# Designing a minibinder against a Floccifex FeS cluster biogenesis protein

The binder covers a surface of exposed strands and neighboring helices on the FeS cluster biogenesis domain-containing protein from Floccifex. Nonpolar side chains occupy the middle of this surface, with charged and polar groups around them.

Target sequence: MQITDNAKAILEKMLKEENKNCLTFFTQGSGCHTRLCMDFIVVSDGNQINGLYVDMSEETSRMLEGIILDAKDGNLVIQSTNSNCSGCSNCSSCDGGCA

Starting binder, 87 residues: QEIPVTVTLPPGSTYRLESVRYNKAEDKNSPYNLIEFKYIIYDKNGKKKIRYKFLFIPISEEEEEVEVEVEEEGNKLIFRFRFRRLQ

Predicted starting complex, target first:
């Protein structure tokens, strides 16, 4: 997972408003309706991304692989490091048995 | 599709929903859009505390418009999202 300087600036302001210092990532729900969430907490130490404390399980960390937390026009947005379109410009669709 | 967010209020507190932002990814390779909740909790003394919550919404063939409903259940707020087709 990556956090851009643009996102860091926004997150730092939000963290300060809540008097928090860490991003926590977690899932809610079960089965096919599992939803990924982010919130703010306070920690004394831990892992950091771009100088921000982050808290997540190993499973959540795998879900966030290749994810970039970025910002555009003052809004947090999610980007991906996987630009798989360059190597898959003609990806095979499932043609078997379908019209 | 319903995507509830639950917030538990401390006893004697009230709330105000300040904003809900649906931040759409411009990059088609992104797996998520982001919903940002900003709300304010007023404690029993009227002291205000700003809070944020964020949801990662899988990008799908869902339409652009999002409606938000708030339901109170005891000391919990339940924020429900409905994606509505524009055409």
């Amino acid at each position: 997972m990556q956090i851009t300087d643009n996102a860091k600036a926004i997150l730092e302001k939000m963290l300060k408003e809540e008097n928090k210092n860490c991003l926590t990532f977690f899932t809610q729900g079960s089965g096919c309706h599992t939803r990924l969430c982010m919130d703010f907490i306070v920690v004394s130490d831990g892992n950091q991304i771009n100088g921000l404390y982050v808290d997540m399980s190993e499973e959540t960390s795998r879900m966030l692989e290749g994810i970039i937390l970025d910002a555009k026009d003052g809004n947090l947005v999610i980007q991906s490091t996987n630009s798989n379109c360059s190597g898959c410009s003609n990806c095979s669709s499932c043609d078997g048995g379908c019209a | 599709q319903e995507i509830p967010v639950t917030v538990t209020l401390p006893p004697g507190s009230t709330y105000r929903l300040e904003s809900v932002r649906y931040n759409k990814a411009e990059d088609k390779n992104s797996p998520y859009n982001l919903i940002e909740f900003k709300y304010i909790i007023y404690d029993k003394n009227g002291k205000k505390k700003i809070r944020y919550k964020f949801l990662f919404i899988p990008i799908s063939e869902e339409e652009e418009e999002v409606e938000v409903e708030v339901e109170e259940e005891g000391n919990k707020l339940i924020f429900r999202f409905r994606f509505r087709r524009l055409q």

All structures and binding effects described here are computed, and none is measured. Each trial alters the template, meaning the best design so far, which is initially the starting binder. Changes always refer to binder residues.

## Trial 1: Phe56Glu

Phe56, in the binder's fourth strand, lies against target Phe25, Leu36, Cys37 and Ile78 and forms a backbone hydrogen bond with target Leu36. With Phe56Glu installed, the binder is predicted to be far inferior, and the change is discarded. No reliable bound arrangement emerges, probably because a carboxylate is costly to bury among nonpolar groups.

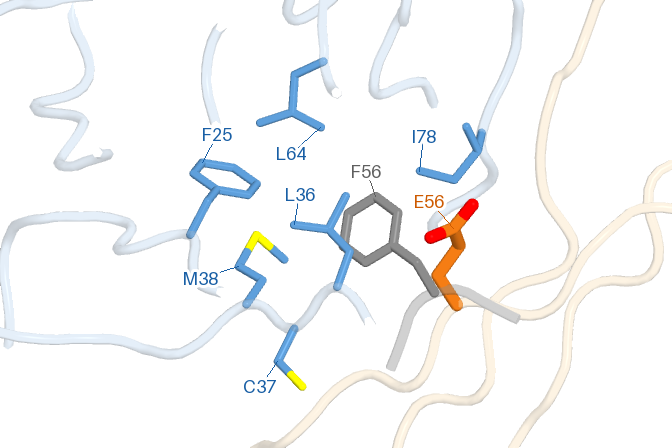
Phe56Glu overlaid on the template's pose near target Phe25, Leu36 and Ile78, with the old side chain gray, the new one orange and target residues blue. Each close-up shows one of several predicted models, with close polar atoms joined by dashes; the text follows the consensus of the predictions, so the two can differ.

## Trial 2: Tyr52Glu+Phe56Asp

Phe56 is replaced along with Tyr52, a residue of the same strand that contacts target Met14 and Phe40 and hydrogen-bonds with target Glu17 and Glu18. The pair greatly decreases predicted affinity and is dropped. The binder's placement is uncertain. Aspartate plausibly repeats the burial problem, while Glu52 may repel the target's glutamates, but their effects cannot be separated.

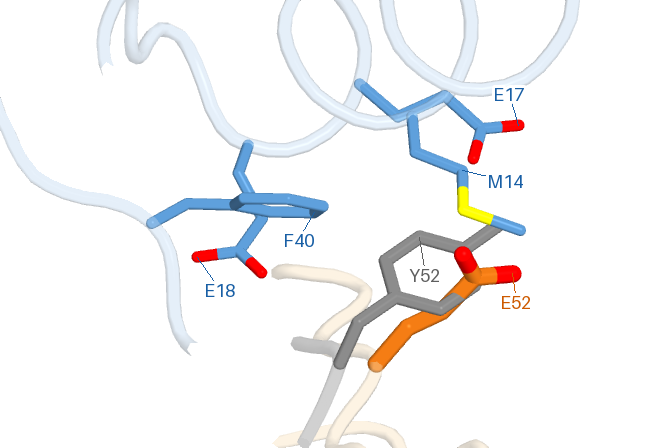
Tyr52Glu overlaid on the template's pose near target Met14, Glu17, Glu18 and Phe40.

## Trial 3: Phe54Tyr

Phe54, also in the fourth strand, rests on target Met14, Met38, Phe40 and Leu76 and pairs with the backbone of target Met38. Under Phe54Tyr, computed affinity hardly moves, so the template stands. Tyrosine preserves all but the Phe40 contact, suggesting room for a modified ring.

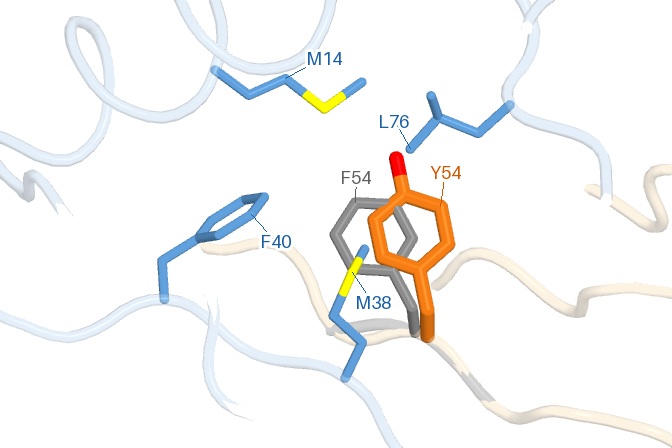
Phe54Tyr beside target Met14, Met38, Phe40 and Leu76.

## Trial 4: Phe56Gln

Glutamine replaces the ring that meets target Phe25, Leu36, Cys37 and Ile78. The binder is expected to prove much weaker, and Phe56 stays. Again the complex cannot be modelled reliably. Since glutamine is neutral, the difficulty seems to extend beyond charge to polarity or the loss of the ring.

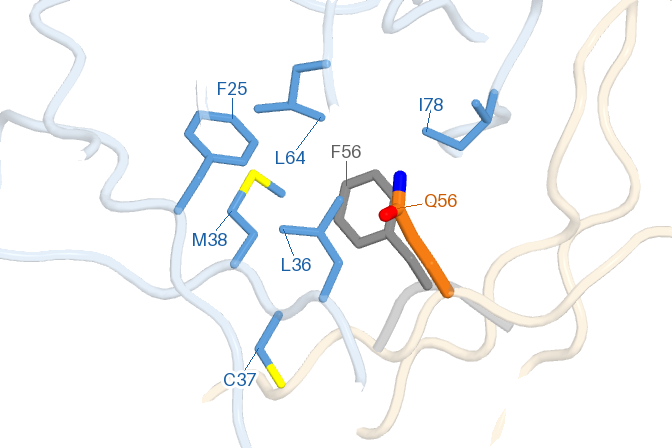
Phe56Gln overlaid on the template's pose near target Phe25, Leu36, Cys37 and Ile78.

## Trial 5: Ala25Thr

The binder's loop residue Ala25 only grazes target Ile78. Ala25Thr leaves predicted affinity essentially unaltered and is not kept. Threonine hydrogen-bonds to target Gln79 and the Ile78 backbone, and binder Asp27 gains bonds to target Ser80 and Ser83. Such bonds may merely replace those made with water.

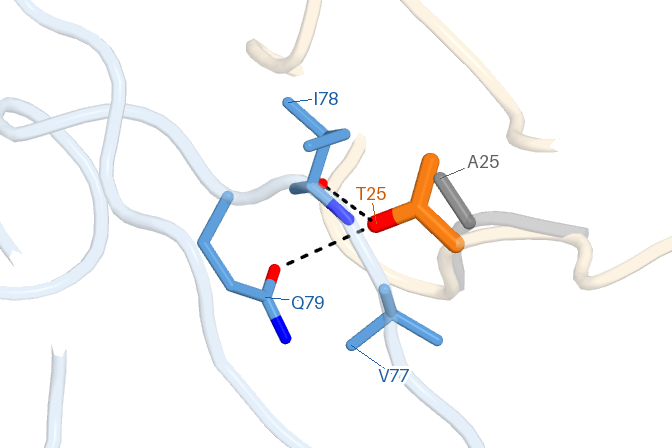
Ala25Thr beside target Val77, Ile78 and Gln79.

## Trial 6: Ala25Ser

The same alanine, at the fringe of target Ile78, becomes serine. Modelled affinity stays about level, and the template is unchanged. Serine also bonds to the target's Ile78 backbone, while binder Tyr32 loses target Ile67. A hydroxyl here appears to offer little net benefit.

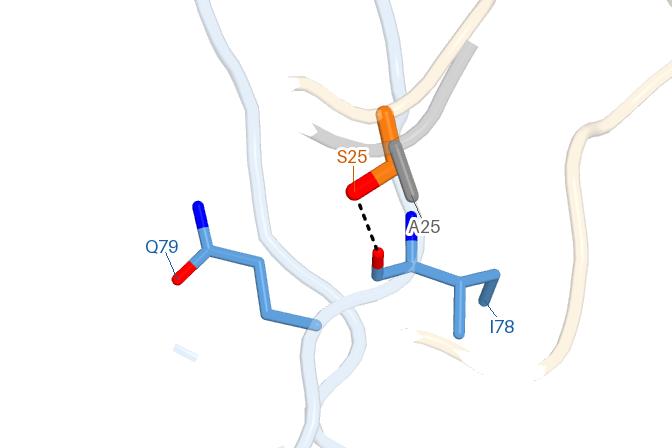
Ala25Ser beside target Ile78 and Gln79.

## Trial 7: Leu34Phe+Leu55Phe

Leu34, in the third strand, touches target Leu76 and Ile78, while Leu55, in the fourth, meets target Arg35. With both changes installed, the binder is predicted to be equivalent, and neither is retained. Phe34 additionally reaches target Met38 and Leu69, and Phe55 reaches target Cys37. The larger rings evidently fit, but broader contact brings no clear advantage.

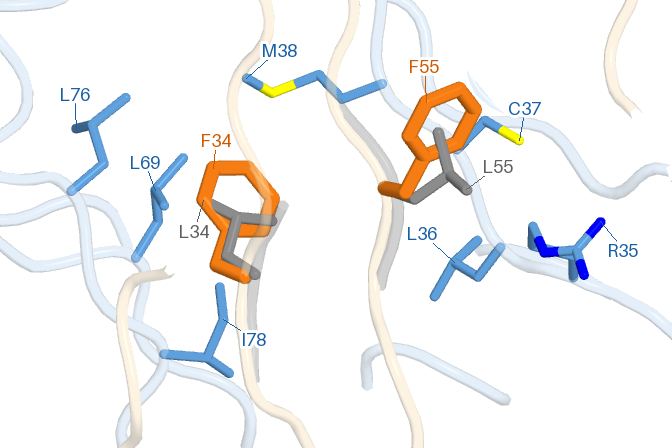
Leu34Phe+Leu55Phe beside target Arg35, Cys37, Met38, Leu69, Leu76 and Ile78.

## Trial 8: Leu55Met

Leu55, which leans on target Arg35, now changes alone. Leu55Met has little effect on computed affinity and is set aside. Methionine gives up that contact and only brushes target Leu36 and Cys37, so this side chain probably contributes little.

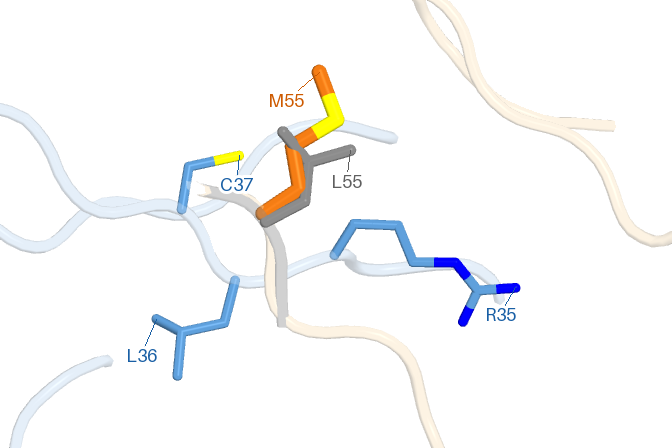
Leu55Met beside target Arg35, Leu36 and Cys37.

## Trial 9: Asn29Thr+Phe54Trp

Loop residue Asn29 skims target Ser80 and Asn82 through Asn84, while Phe54 lies among target Met14, Met38, Phe40 and Leu76. Predicted affinity barely shifts, so the template stands. Thr29 remains peripheral. Trp54, like tyrosine, loses target Phe40 but keeps the other contacts, consistent with a site that accepts various aromatic rings.

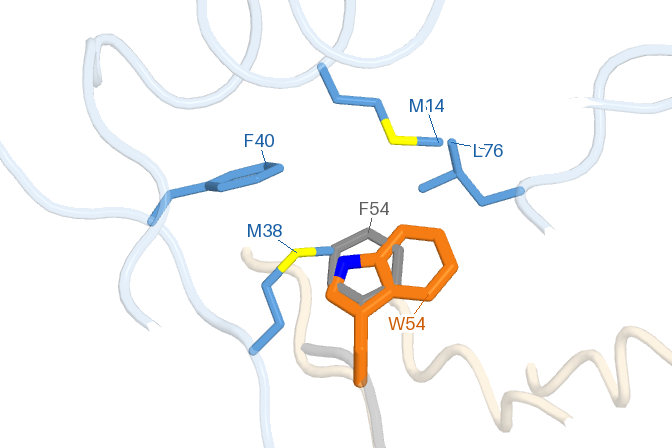
Phe54Trp beside target Met14, Met38, Phe40 and Leu76.

## Trial 10: Arg51Pro

Arg51, in the fourth strand, lies against target Glu18. With proline installed, the binder is expected to perform comparably, and the change is not adopted. That contact fades, but binder Lys38 gains a salt bridge to target Glu17, possibly compensating.

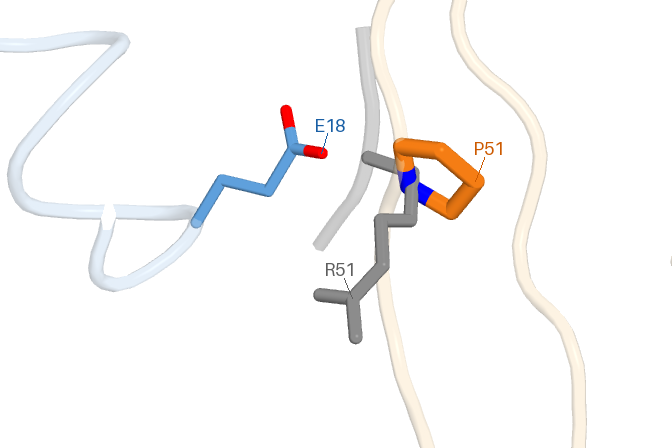
Arg51Pro beside target Glu18.

## Trial 11: Asp27Asn+Ser30Ala

Both residues occupy the loop before the third strand. Asp27 lightly touches target Gln79 and Ser80, while Ser30 contacts target Gln79 and hydrogen-bonds to the target's Ile78 backbone. Together the changes greatly increase predicted affinity, and this variant becomes the template.

Asn27 remains marginal, and Ala30 keeps the Gln79 contact without the hydrogen bond. These contacts do not explain the gain. Removing a charge and a hydroxyl might make the loop easier to shed water from, but neither change is tested alone.

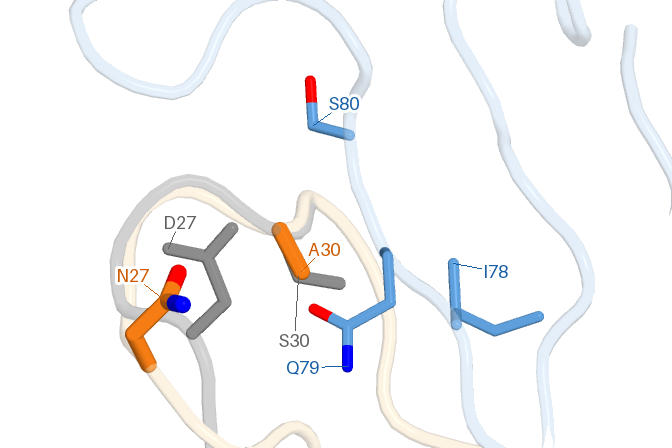
Asp27Asn+Ser30Ala beside target Ile78, Gln79 and Ser80.

## Trial 12: Glu26Leu

Glu26, in the same loop, lies along target Lys72 and forms a salt bridge with it. Under Glu26Leu, predicted affinity moves downward, so glutamate stays. Leucine touches target Lys72, Val77 and Gln79, but this wider contact apparently cannot replace the charge pairing.

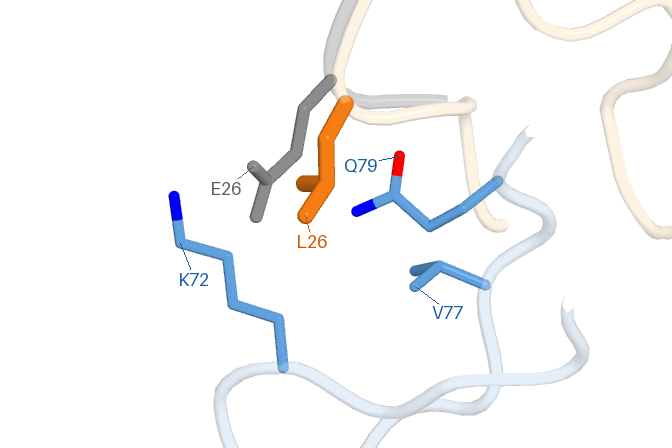
Glu26Leu beside target Lys72, Val77 and Gln79.

## Trial 13: Lys38Tyr

The binder's Lys38, in the third strand, makes only glancing contact with target Glu17. With Lys38Tyr installed, the binder is predicted to be superior, and it becomes the template. Tyrosine makes no persistent target contact, but binder Ile50 now settles against target Glu17 and Glu18. The benefit may be indirect, since tyrosine suits strands and could steady the binder's sheet.

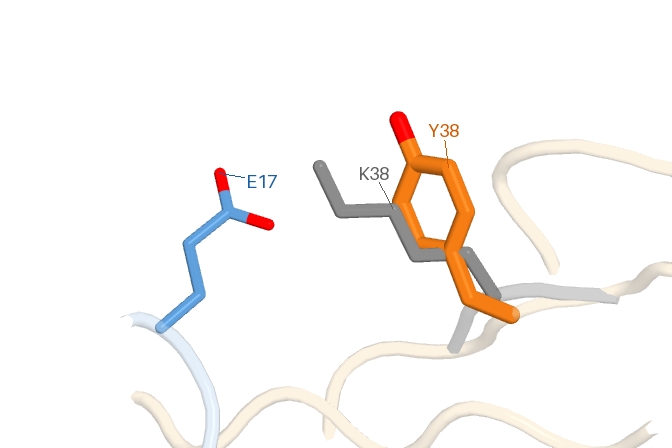
Lys38Tyr near target Glu17.

## Trial 14: Asn23Pro

Asn23, in the second strand, touches target Asn75 and hydrogen-bonds to the target's Leu76 backbone. Asn23Pro decreases computed affinity and is discarded. Proline contacts target Asn75 and Val77 but cannot donate a hydrogen bond. That loss, or distortion of the strand, is the likely cause.

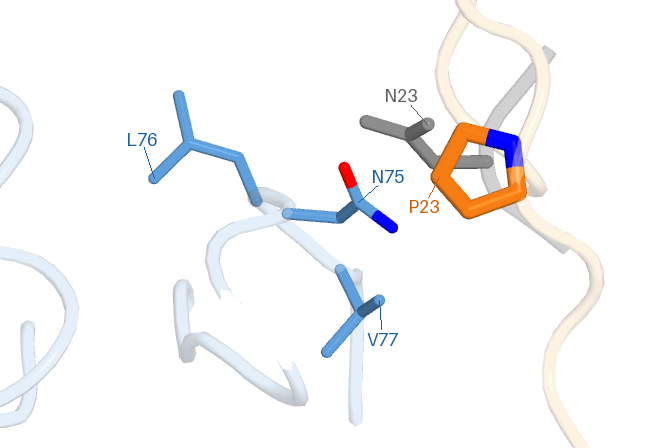
Asn23Pro beside target Asn75, Leu76 and Val77.

## Trial 15: Ala25Lys+Tyr32Ala

Ala25 sits at the edge of target Ile78, while Tyr32, in the third strand, covers target Leu36, Ile67 and Ile78. Modelled affinity falls, and the pair is dropped. Lys25 finds no lasting partner, and Ala32 scarcely reaches target Ile78. Uncovering the nonpolar patch is a plausible cause, although lysine may contribute.

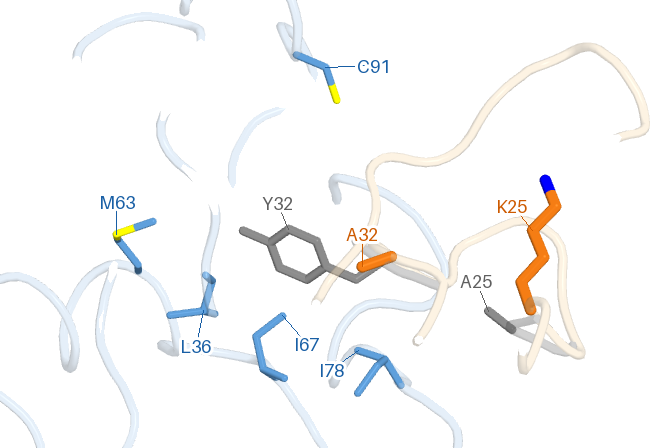
Ala25Lys+Tyr32Ala near target Leu36, Ile67 and Ile78.

## Trial 16: Gln1Ser

Gln1, at the binder's amino terminus, has no regular contact with the target. With serine installed, the binder is predicted to be equivalent, so the template stands. Serine likewise stays clear of the interface.

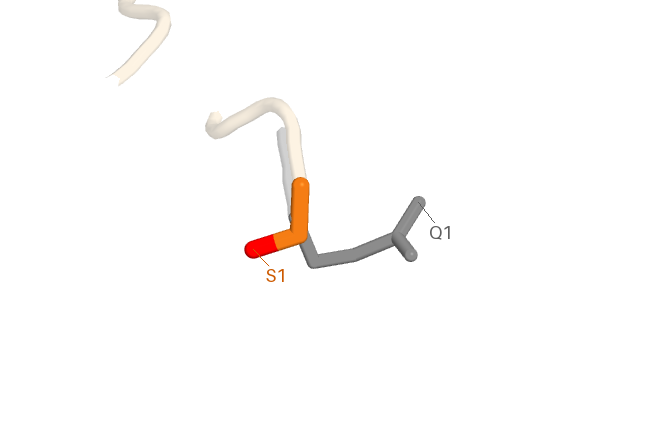
Gln1Ser, with no target residue close enough to draw.

## Trial 17: Lys28His

Lys28 belongs to the interface loop but does not itself engage the target. Lys28His leaves expected affinity much the same and is not kept. Histidine also lacks a partner, which probably explains the indifference.

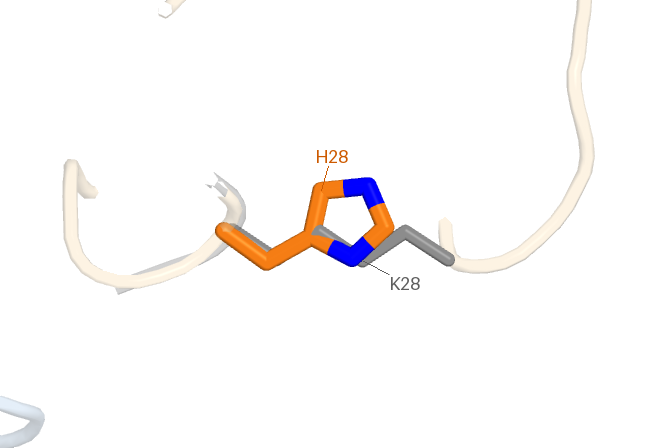
Lys28His, with no target residue near enough to show.

## Trial 18: Tyr32Met+Phe56Tyr

Tyr32 and Phe56 both contact target Leu36 and Ile78, with Tyr32 extending to target Ile67 and Phe56 to target Phe25 and Cys37. Under these changes, predicted affinity drops sharply, and both are discarded. No dependable binding geometry results. The shared patch may be sensitive to shape and to an added hydroxyl, but neither change can be singled out.

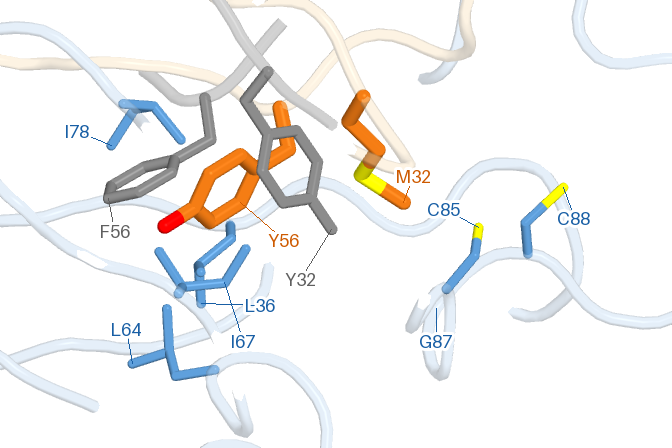
Tyr32Met+Phe56Tyr overlaid on the template's pose near target Leu36, Leu64, Ile67 and Ile78.

## Trial 19: Tyr32Asp+Phe56Met

The same rings over target Leu36 and Ile78 become aspartate and methionine. The binder is predicted to be far inferior, and the template stands. Its position on the target is again unresolved. Losing both rings while placing a charge beside nonpolar residues is a likely reason, leaving methionine's own effect unknown.

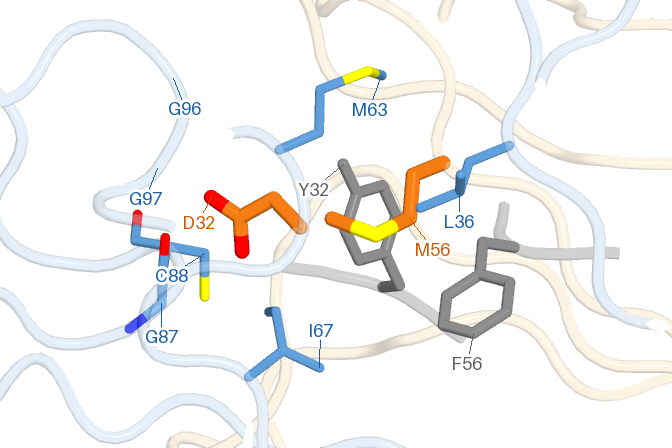
Tyr32Asp+Phe56Met overlaid on the template's pose near target Leu36, Met63 and Ile67.

## The resulting design

The best design, from trial 13, carries Asp27Asn+Ser30Ala+Lys38Tyr. It is predicted to bind far better than the starting binder, and its interface is modelled with confidence.

Final sequence: QEIPVTVTLPPGSTYRLESVRYNKAENKNAPYNLIEFYYIIYDKNGKKKIRYKFLFIPISEEEEEVEVEVEEEGNKLIFRFRFRRLQ

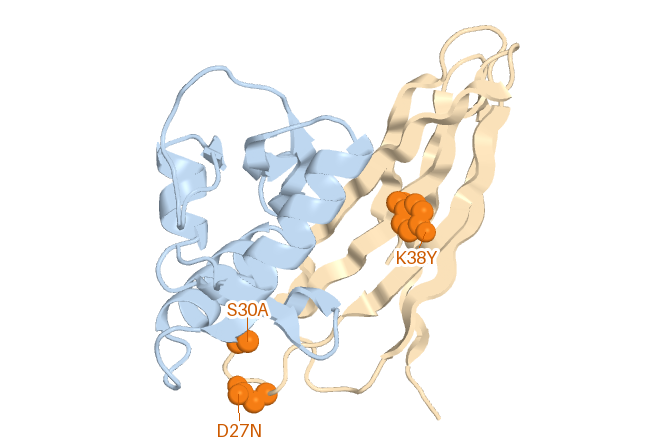
The final complex, with the target pale blue, the binder pale orange and side chains that differ from the start as orange spheres.

## What this target wants from a binder

The predictions favor a binder strand that pairs with the backbone of target Leu36 and Met38 and presents aromatic side chains. Phenylalanine is preferred at binder position 56, where every replacement, alone or paired, is predicted to bind far worse. Position 54 accommodates phenylalanine, tyrosine or tryptophan. Tyr32 and Tyr52 cover the flanking nonpolar patches and appear worth keeping, although they are changed only in pairs.

At the rim, the predictions favor Glu26 opposite target Lys72 and a hydrogen-bond donor, Asn23, facing the target's Leu76 backbone. They also favor Asn27 with Ala30 in the loop, and Tyr38 just outside the interface. Binder positions 1, 25, 28, 34, 51 and 55 appear more permissive.

The changes to avoid are charged or polar groups at position 56, removal of the rings over target Leu36 and Ile78, and exchange of the polar partnerships at positions 23 and 26 for nonpolar contact. Extra contacts alone do not reliably raise predicted affinity.